# Designing an antibody Fv against tRNA 2-thiouridine synthesizing protein A

The target is tRNA 2-thiouridine synthesizing protein A from Brucellaceae.

Target sequence: MSMSEEKQAVIYDLRGLNCPLPVLKTRRKLQDMASKDVLEVRTTDPMSRLDIPHFCANEGHTIIHQENDGVIFTFRIQKA

Starting Fv, numbered sequentially along each chain: VH: QVQLVQSGAEVKKPGASVKVSCKASGYTSTLIIMHWVRQAPGQGLEWMGYIFVGDGFPKYHQNFKDRVTMTRDTSISTAYMELSRLRSDDTAVYYCARYEYDYPELKFRTYWGQGTTVTVSS VL: DIVMSQSPSSLSASVGDRVTITCKSSQSLEFSEYGLNIVAWYQQKPGKSPKLLIYWGSNLASGVPDRFSGSGSGTDFTLTISSLQPEDFATYYCQQILQGYTFGQGTKLEIK

The predicted pose of the binder on its target:
């Protein structure tokens, strides 16, 4: 039906964890996933807004959506 | 090298507010987390909260969340901590501290201001 | 809050002694996938700011003498000074940085 039928995001809740744990756990989780899989990472550490995009750029993953509600930072990451 | 220079000592009455500044100088990153830690006389270190300097997002320890405000002015590389409704047990040295780590190597560094003595006299 | 229980609260020792300070967390600080323990140790001399000694449980901070070492895992952590020097008389703190940033109560190391 829709072009968005491809990948459902795997939810990965990293709220409450301080840097560097959100980026390290995100990296480790993506290593177990297949190319084009989507991981939705949720954090509360504001350093993740720097670290996760930096990691994604360095390893070629695509951030397809990013948002925050003033408490929770959400990253939708498509694995290279 | 990074240096953190804090505002001078303050004497306050109970019920007043105090605003401590912390100016970063030397080499600077634009995206840092500035912590605030206090130490009452003869006591240990107590974490109060932090501010993400890039966008001003703060996080406060629950013991302070109703009385503390952390802000920054990026144009002058300065962070602020304001504590309201002061009590005599708020007498302490207040430190700012910059925590840094390097993602690939996971090295961790801290830089501390010299401390600001706040005395709340009853 | 993750509570950090530090012991002893004070310790008297002589130059040349081996000194051990312990810290116990109310929750595991282990991040085993990377071999890390999310705990730091600091030294503080009177009237001075804290100085980082050990990070990630066992990593020596830059410029810190190798007589300092950190060990332990899970909930139990140890700072060791292998041969105490005159400049090591200070107060020592552990800090967890896994969730929040809580310090231990401190250990005052005094000259005997």
């Amino acid at each position: 039906m829709s072009m968005s039928e491809e990948k459902q995001a795997v939810i990965y809740d990293l709220r409450g964890l301080n840097c560097p744990l959100p980026v390290l756990k995100t990296r480790r989780k993506l290593q177990d996933m297949a190319s084009k899989d989507v991981l939705e990472v949720r954090t509360t550490d504001p350093m993740s807004r720097l670290d996760i995009p930096h990691f994604c750029a360095n390893e070629g993953h695509t951030i397809i959506h990013q948002e925050n509600d003033g408490v929770i930072f959400t990253f939708r990451i498509q694995k290279a | 090298q990074v240096q953190l220079v804090q505002s001078g000592a303050e004497v306050k009455k109970p019920g007043a507010s105090v605003k401590v500044s912390c100016k970063a100088s030397g080499y600077t990153s634009t995206l840092i987390i500035m912590h605030w830690v206090r130490q009452a006389p003869g006591q240990g270190l107590e974490w109060m909260g932090y501010i993400f300097v890039g966008d001003g997002f703060p996080k406060y320890h629950q013991n302070f969340k109703d009385r503390v405000t952390m802000t920054r002015d990026t144009s002058i590389s300065t962070a602020y901590m304001e504590l309201s409704r002061l009590r005599s047990d708020d007498t302490a040295v207040y430190y700012c501290a910059r925590y840094e780590y390097d993602y690939p190597e996971l090295k961790f560094r801290t830089y501390w201001g010299q401390g600001t003595t706040v005395t709340v006299s009853s | 809050d993750i509570v950090m229980s530090q012991s002893p609260s004070s310790l008297s020792a002589s130059v040349g002694d081996r000194v051990t300070i312990t810290c116990k967390s109310s929750q595991s600080l282990e991040f085993s996938e990377y071999g890390l323990n999310i705990v730091a140790w600091y030294q503080q001399k009177p009237g001075k700011s804290p100085k980082l000694l050990i990070y990630w449980g066992s990593n020596l901070a830059s410029g810190v003498p190798d007589r300092f070492s950190g060990s332990g895992s899970g909930t139990d952590f140890t700072l060791t000074i292998s041969s105490l020097q005159p400049e090591d008389f200070a107060t020592y703190y552990c800090q967890q940085i896994l969730q929040g940033y809580t310090f231990g109560q401190g250990t005052k190391l005094e000259i005997k």

All structures and effects here are computed predictions, with nothing measured in a laboratory.

## VL Y34I

Problem: Can isoleucine replace this CDR-L1 tyrosine?

Solution: Predicted binding is greatly reduced, so the starting design remains the current lead. VL Y34 rests against target L24 and hydrogen-bonds to its backbone. Isoleucine's side chain cannot make that bond, but the variant's placement is too uncertain to confirm the cause.

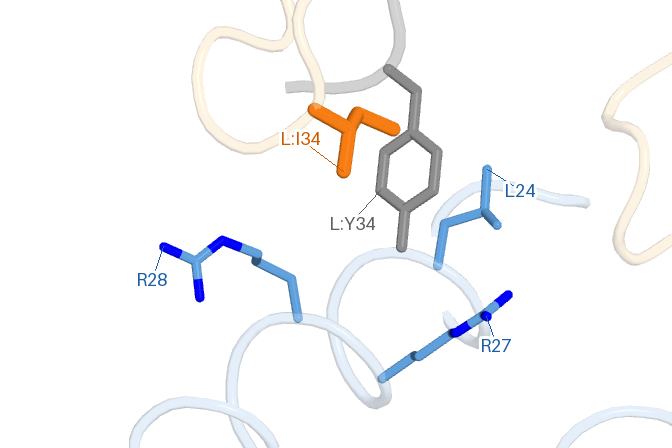
VL Y34I near target L24, R27 and R28, with the old side chain gray, the new one orange and target residues blue. The close-ups each come from a single predicted structure, whose polar contacts are dashed; the text goes by what most predictions agree on, which may be fewer bonds.

## VH I33N

Problem: What happens when a hydrophobic CDR-H1 residue becomes polar?

Solution: The predicted effect is strongly positive, and this variant becomes the current lead. Isoleucine only touches target M47, whereas asparagine keeps that contact and hydrogen-bonds to target D45. Its amide probably suits the nearby carboxylate better than a hydrocarbon does.

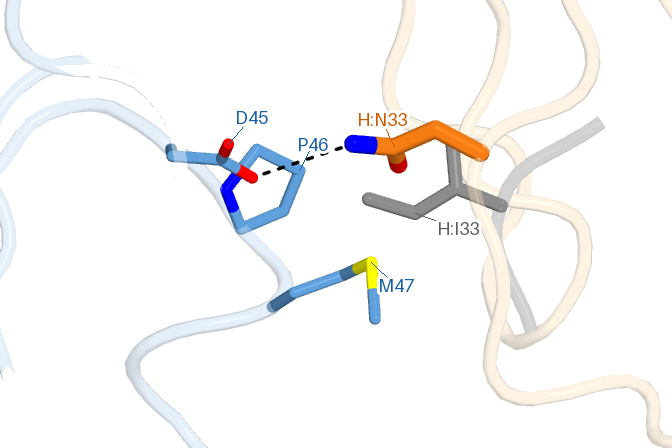
VH I33N beside target D45, P46 and M47.

## VL E33D

Problem: Does shortening this CDR-L1 acid matter?

Solution: Predicted affinity is lower, so glutamate stays. Both acids lie against target R28, and the contacts do not explain the difference.

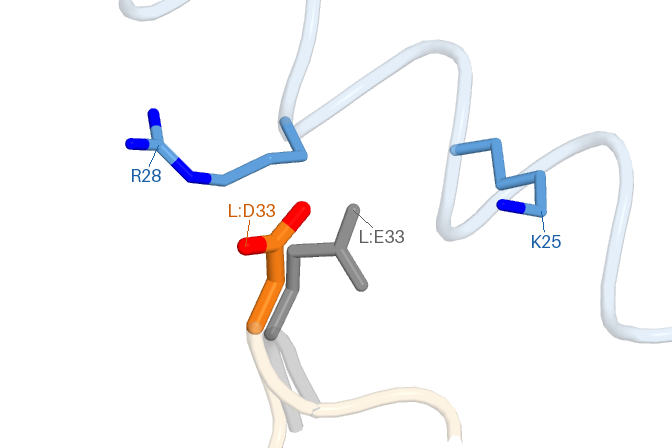
VL E33D with target K25 and R28.

## VL L98K

Problem: How does lysine compare with leucine in CDR-L3?

Solution: The mutation is predicted to be advantageous and joins the current lead. Lysine's long hydrocarbon stem can stand in for leucine against target L17 and L21, and the backbone pairing with target N18 persists. Its backbone gains a further hydrogen bond to N18 while VL Y101 loses its own, leaving the source of the benefit unclear.

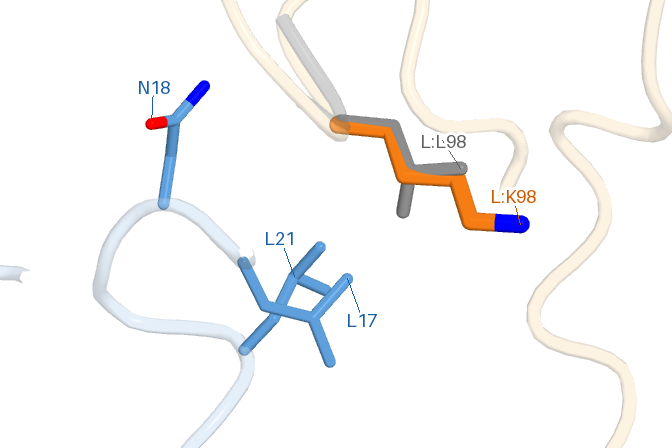
VL L98K beside target L17, N18 and L21.

## VH F57Y / VL Q99I

Problem: What follows from adding a hydroxyl in CDR-H2 and removing an amide in CDR-L3?

Solution: Predicted binding is essentially unchanged, and neither mutation is kept. VH F57 lies against target G70, V71 and F73, whereas tyrosine meets target P46 and hydrogen-bonds to the G70 backbone. VL I99 touches target G16 and L17, as glutamine does. Their separate effects are unknown.

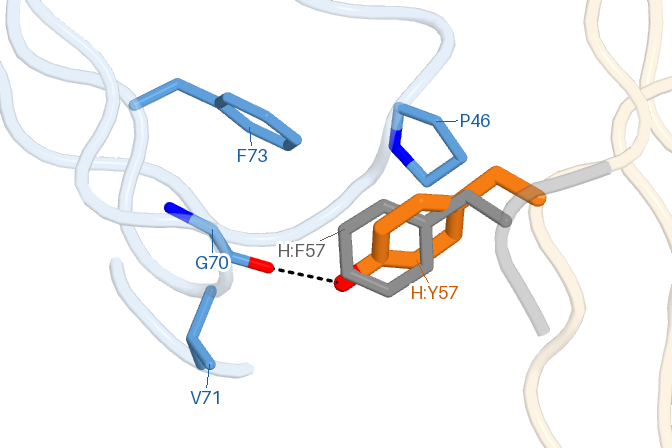
VH F57Y near target P46, G70, V71 and F73.

## VH D55A

Problem: What does trimming this CDR-H2 aspartate to alanine do?

Solution: It is predicted to be highly damaging and is discarded. Aspartate forms a salt bridge with target R49, which the small, uncharged alanine scarcely reaches. Losing the charge pair is the likely cause.

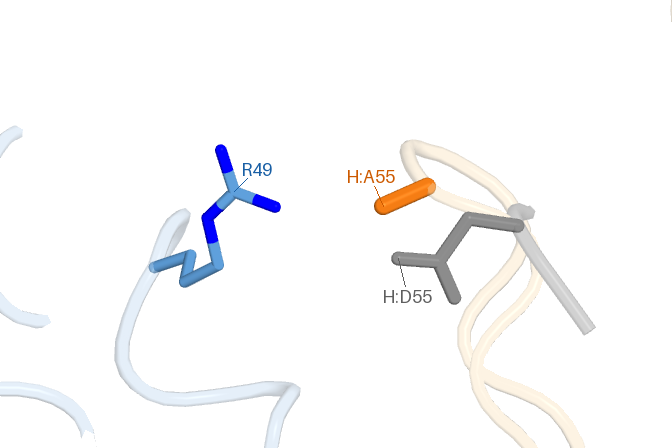
VH D55A facing target R49.

## VH N33H

Problem: Can histidine take over from asparagine in CDR-H1?

Solution: The swap is predicted to be tolerated, without a gain, so asparagine stays. Both hydrogen-bond to target D45, suggesting that a donor matters more here than its exact shape.

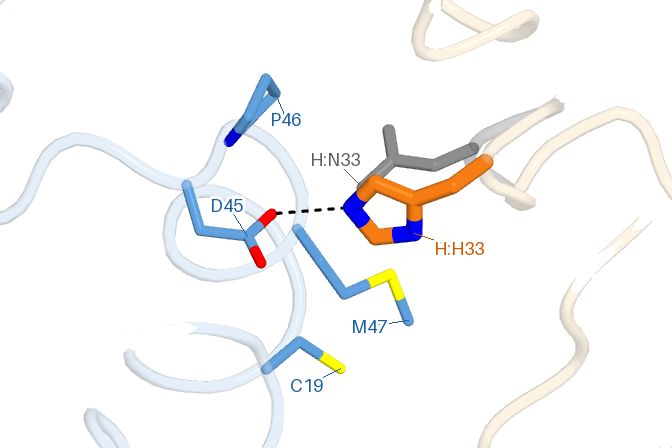
VH N33H with target C19, D45, P46 and M47.

## VH Y103I

Problem: How does a branched aliphatic residue fare in place of this CDR-H3 ring?

Solution: It is computed to be unfavorable and is dropped. Tyrosine contacts target V23, L24 and F55. Isoleucine keeps V23 and L24 and engages target R27, but misses F55. Other contacts shift too, including loss of the bond between VH N33 and target D45, so the cost may not be purely local.

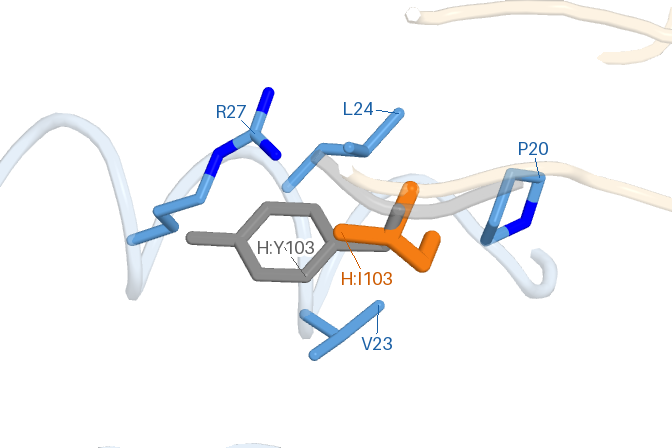
VH Y103I near target P20, V23, L24 and R27, with the old binder overlaid on the new pose.

## VH Y103L

Problem: What about leucine at the same position?

Solution: Predicted binding is again reduced, and tyrosine stays. Leucine touches target P20, V23 and L24 but also misses F55, while hydrogen bonds from VH N33 to target D45 and from VH Y101 to target D51 disappear. Both replacements suggest that spanning this helical surface takes the ring's reach as well as hydrophobicity.

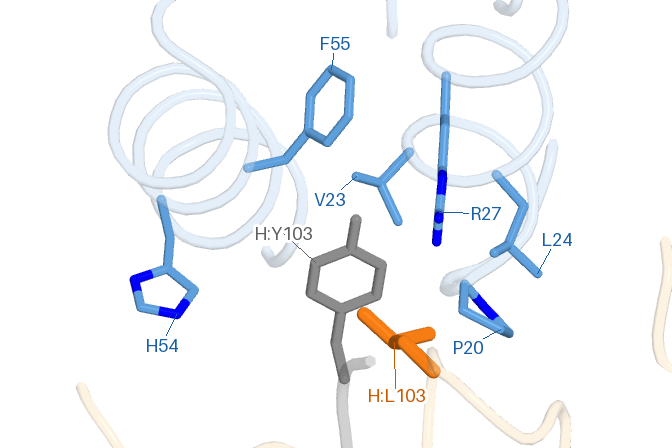
VH Y103L among target P20, V23, L24 and F55.

## VH N33D / VH F57L

Problem: How does an acid in CDR-H1 combine with leucine in CDR-H2?

Solution: The predicted effect is strongly negative, and the pair is rejected. VH D33 loses the hydrogen bond to target D45 and only grazes M47. VH L57 trades target G70, V71 and F73 for P46. Repulsion between the aspartates is plausible, though this variant alone cannot assign the blame.

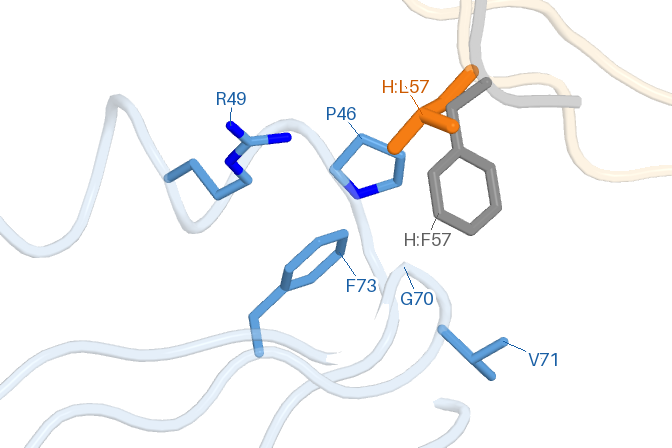
VH F57L, from the paired mutations, near target P46, G70, V71 and F73.

## VL E33D with VL K98 present

Problem: How does the shorter acid behave now that the current lead carries VL K98?

Solution: Predicted affinity is about the same, so glutamate remains. Aspartate keeps the contact with target R28 and adds a salt bridge to it, without net benefit. The contrast with its earlier result suggests that the surrounding sequence matters.

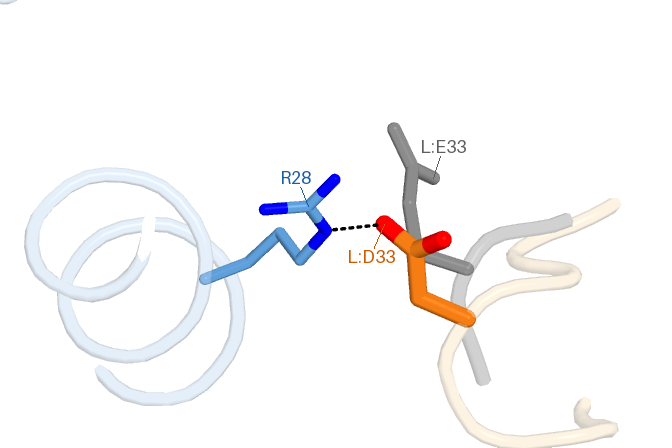
VL E33D beside target R28.

## VH F57L

Problem: What does this CDR-H2 leucine do by itself?

Solution: It is predicted to be tolerated, though it offers no gain and is not adopted. Leucine retains target G70 and F73 while releasing V71. This points to VH N33D, alone or in combination, as the likely trouble in the earlier pair.

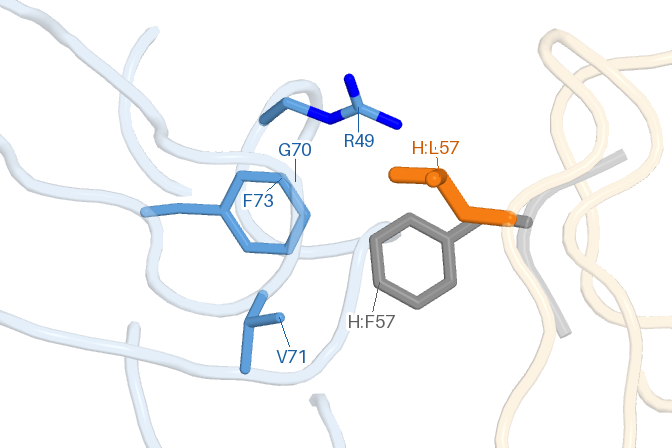
VH F57L with target R49, G70, V71 and F73.

## VH Y101Q

Problem: Can glutamine substitute for this CDR-H3 tyrosine?

Solution: The predicted effect is neutral, and tyrosine is retained. The ring contacts target C19, P20, M47 and D51 and hydrogen-bonds to D51. Glutamine instead bonds to the C19 backbone, which may compensate for what is lost.

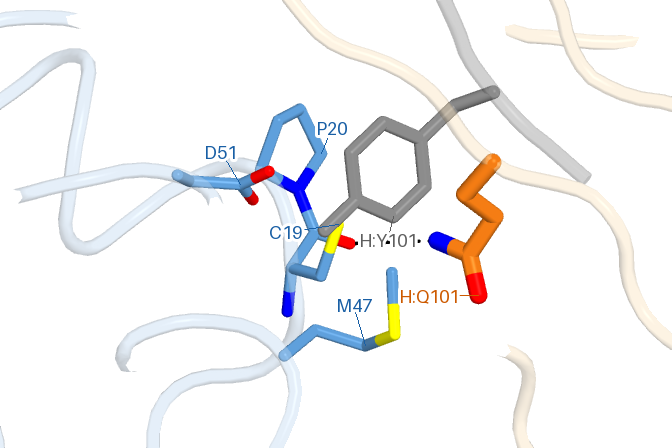
VH Y101Q among target C19, P20, M47 and D51.

## VL K98Y

Problem: What if the CDR-L3 lysine becomes aromatic?

Solution: Predicted binding is about unchanged, so lysine stays. Tyrosine preserves the packing against target L17 and L21 and the backbone pairing with N18. A positive charge therefore seems unnecessary here.

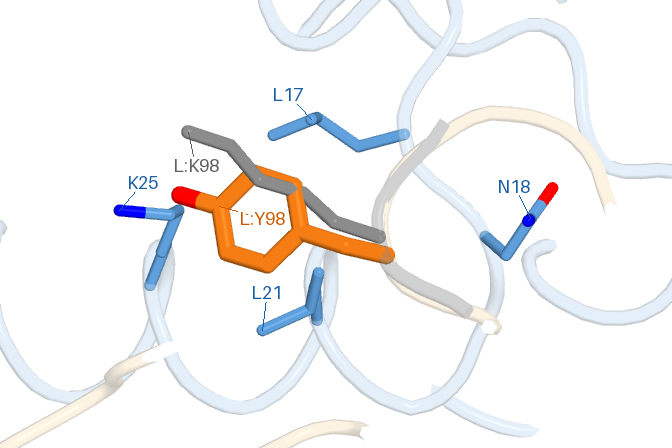
VL K98Y near target L17, N18, L21 and K25.

## VH D102K / VL I38F

Problem: What comes of reversing a CDR-H3 charge while enlarging a CDR-L1 side chain?

Solution: Predicted binding is improved, and both mutations enter the current lead. Neither residue at VH 102 has a stable target contact, and VL F38 meets target L21 as isoleucine does. Nearby, VL Y34 moves its hydrogen bond from the target L24 backbone to R27. Fuller packing or altered electrostatics could contribute, but neither mutation can be credited alone.

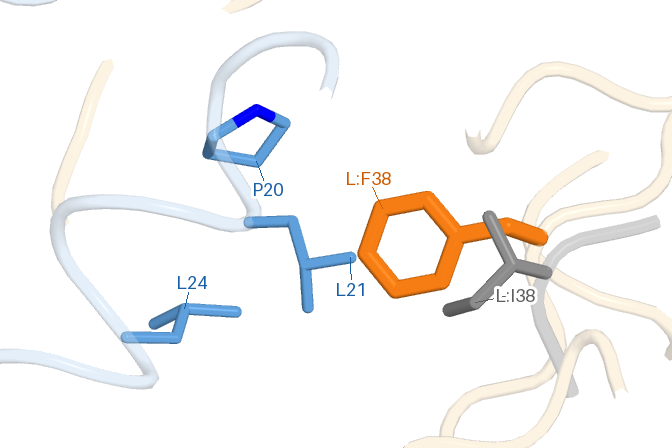
VL I38F beside target P20, L21 and L24.

## VH F57W

Problem: Does a larger ring in CDR-H2 make a difference?

Solution: It is computed to be neutral, and phenylalanine stays. Tryptophan keeps target P46, G70, V71 and F73 and also reaches N68, but the extra coverage appears to add little.

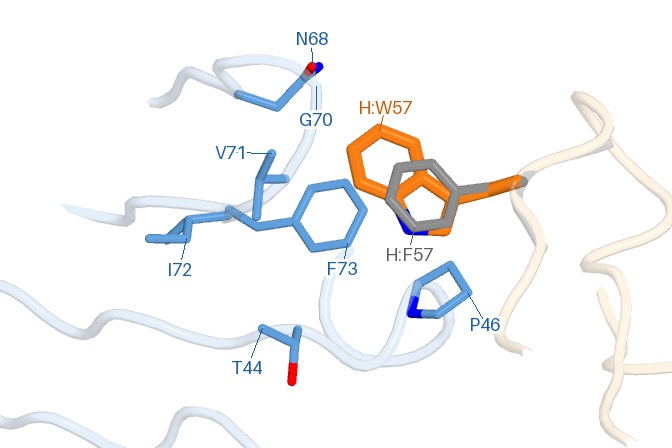
VH F57W with target P46, N68, G70, V71 and F73.

## VH I33N / VH D102K / VL I38F / VL L98K

The best design overall carries these mutations. Its predicted affinity is far higher than that of the starting Fv, and its interface is modelled with confidence.

Final sequence: VH: QVQLVQSGAEVKKPGASVKVSCKASGYTSTLINMHWVRQAPGQGLEWMGYIFVGDGFPKYHQNFKDRVTMTRDTSISTAYMELSRLRSDDTAVYYCARYEYKYPELKFRTYWGQGTTVTVSS VL: DIVMSQSPSSLSASVGDRVTITCKSSQSLEFSEYGLNFVAWYQQKPGKSPKLLIYWGSNLASGVPDRFSGSGSGTDFTLTISSLQPEDFATYYCQQIKQGYTFGQGTKLEIK

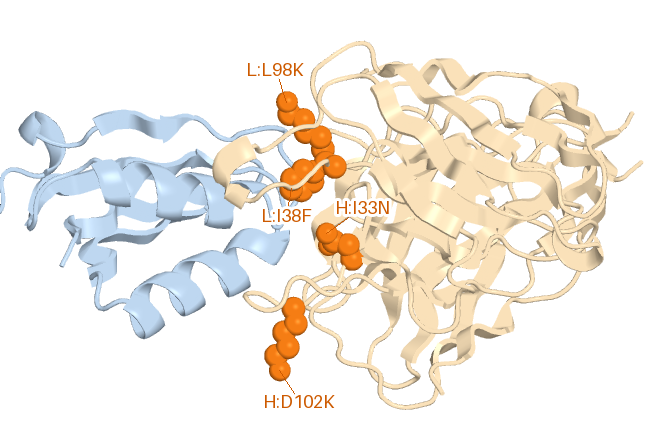
The final complex, with the target pale blue, the binder pale orange and the mutated side chains as orange spheres.

## What this target wants from a binder

The predictions favor a hydrogen-bond donor, asparagine or histidine, at VH 33 facing target D45, and aspartate at VH 55 facing target R49. They also favor tyrosine at VH 103, spanning target V23, L24 and F55, and at VL 34, beside target L24 and R27.

Around target L17 and L21, lysine or tyrosine at VL 98 is preferred to leucine, while the CDR-L3 backbone holds target N18. VH K102 and VL F38 are favored as a pair. There is more freedom at VH 57, which accepts phenylalanine, leucine or tryptophan, and at VH 101, which accepts tyrosine or glutamine.

The predictions argue against isoleucine, and probably an acid, at VH 33, against removing the charge at VH 55, and against smaller aliphatic residues at VH 103 or VL 34. Shortening VL E33 is at best neutral.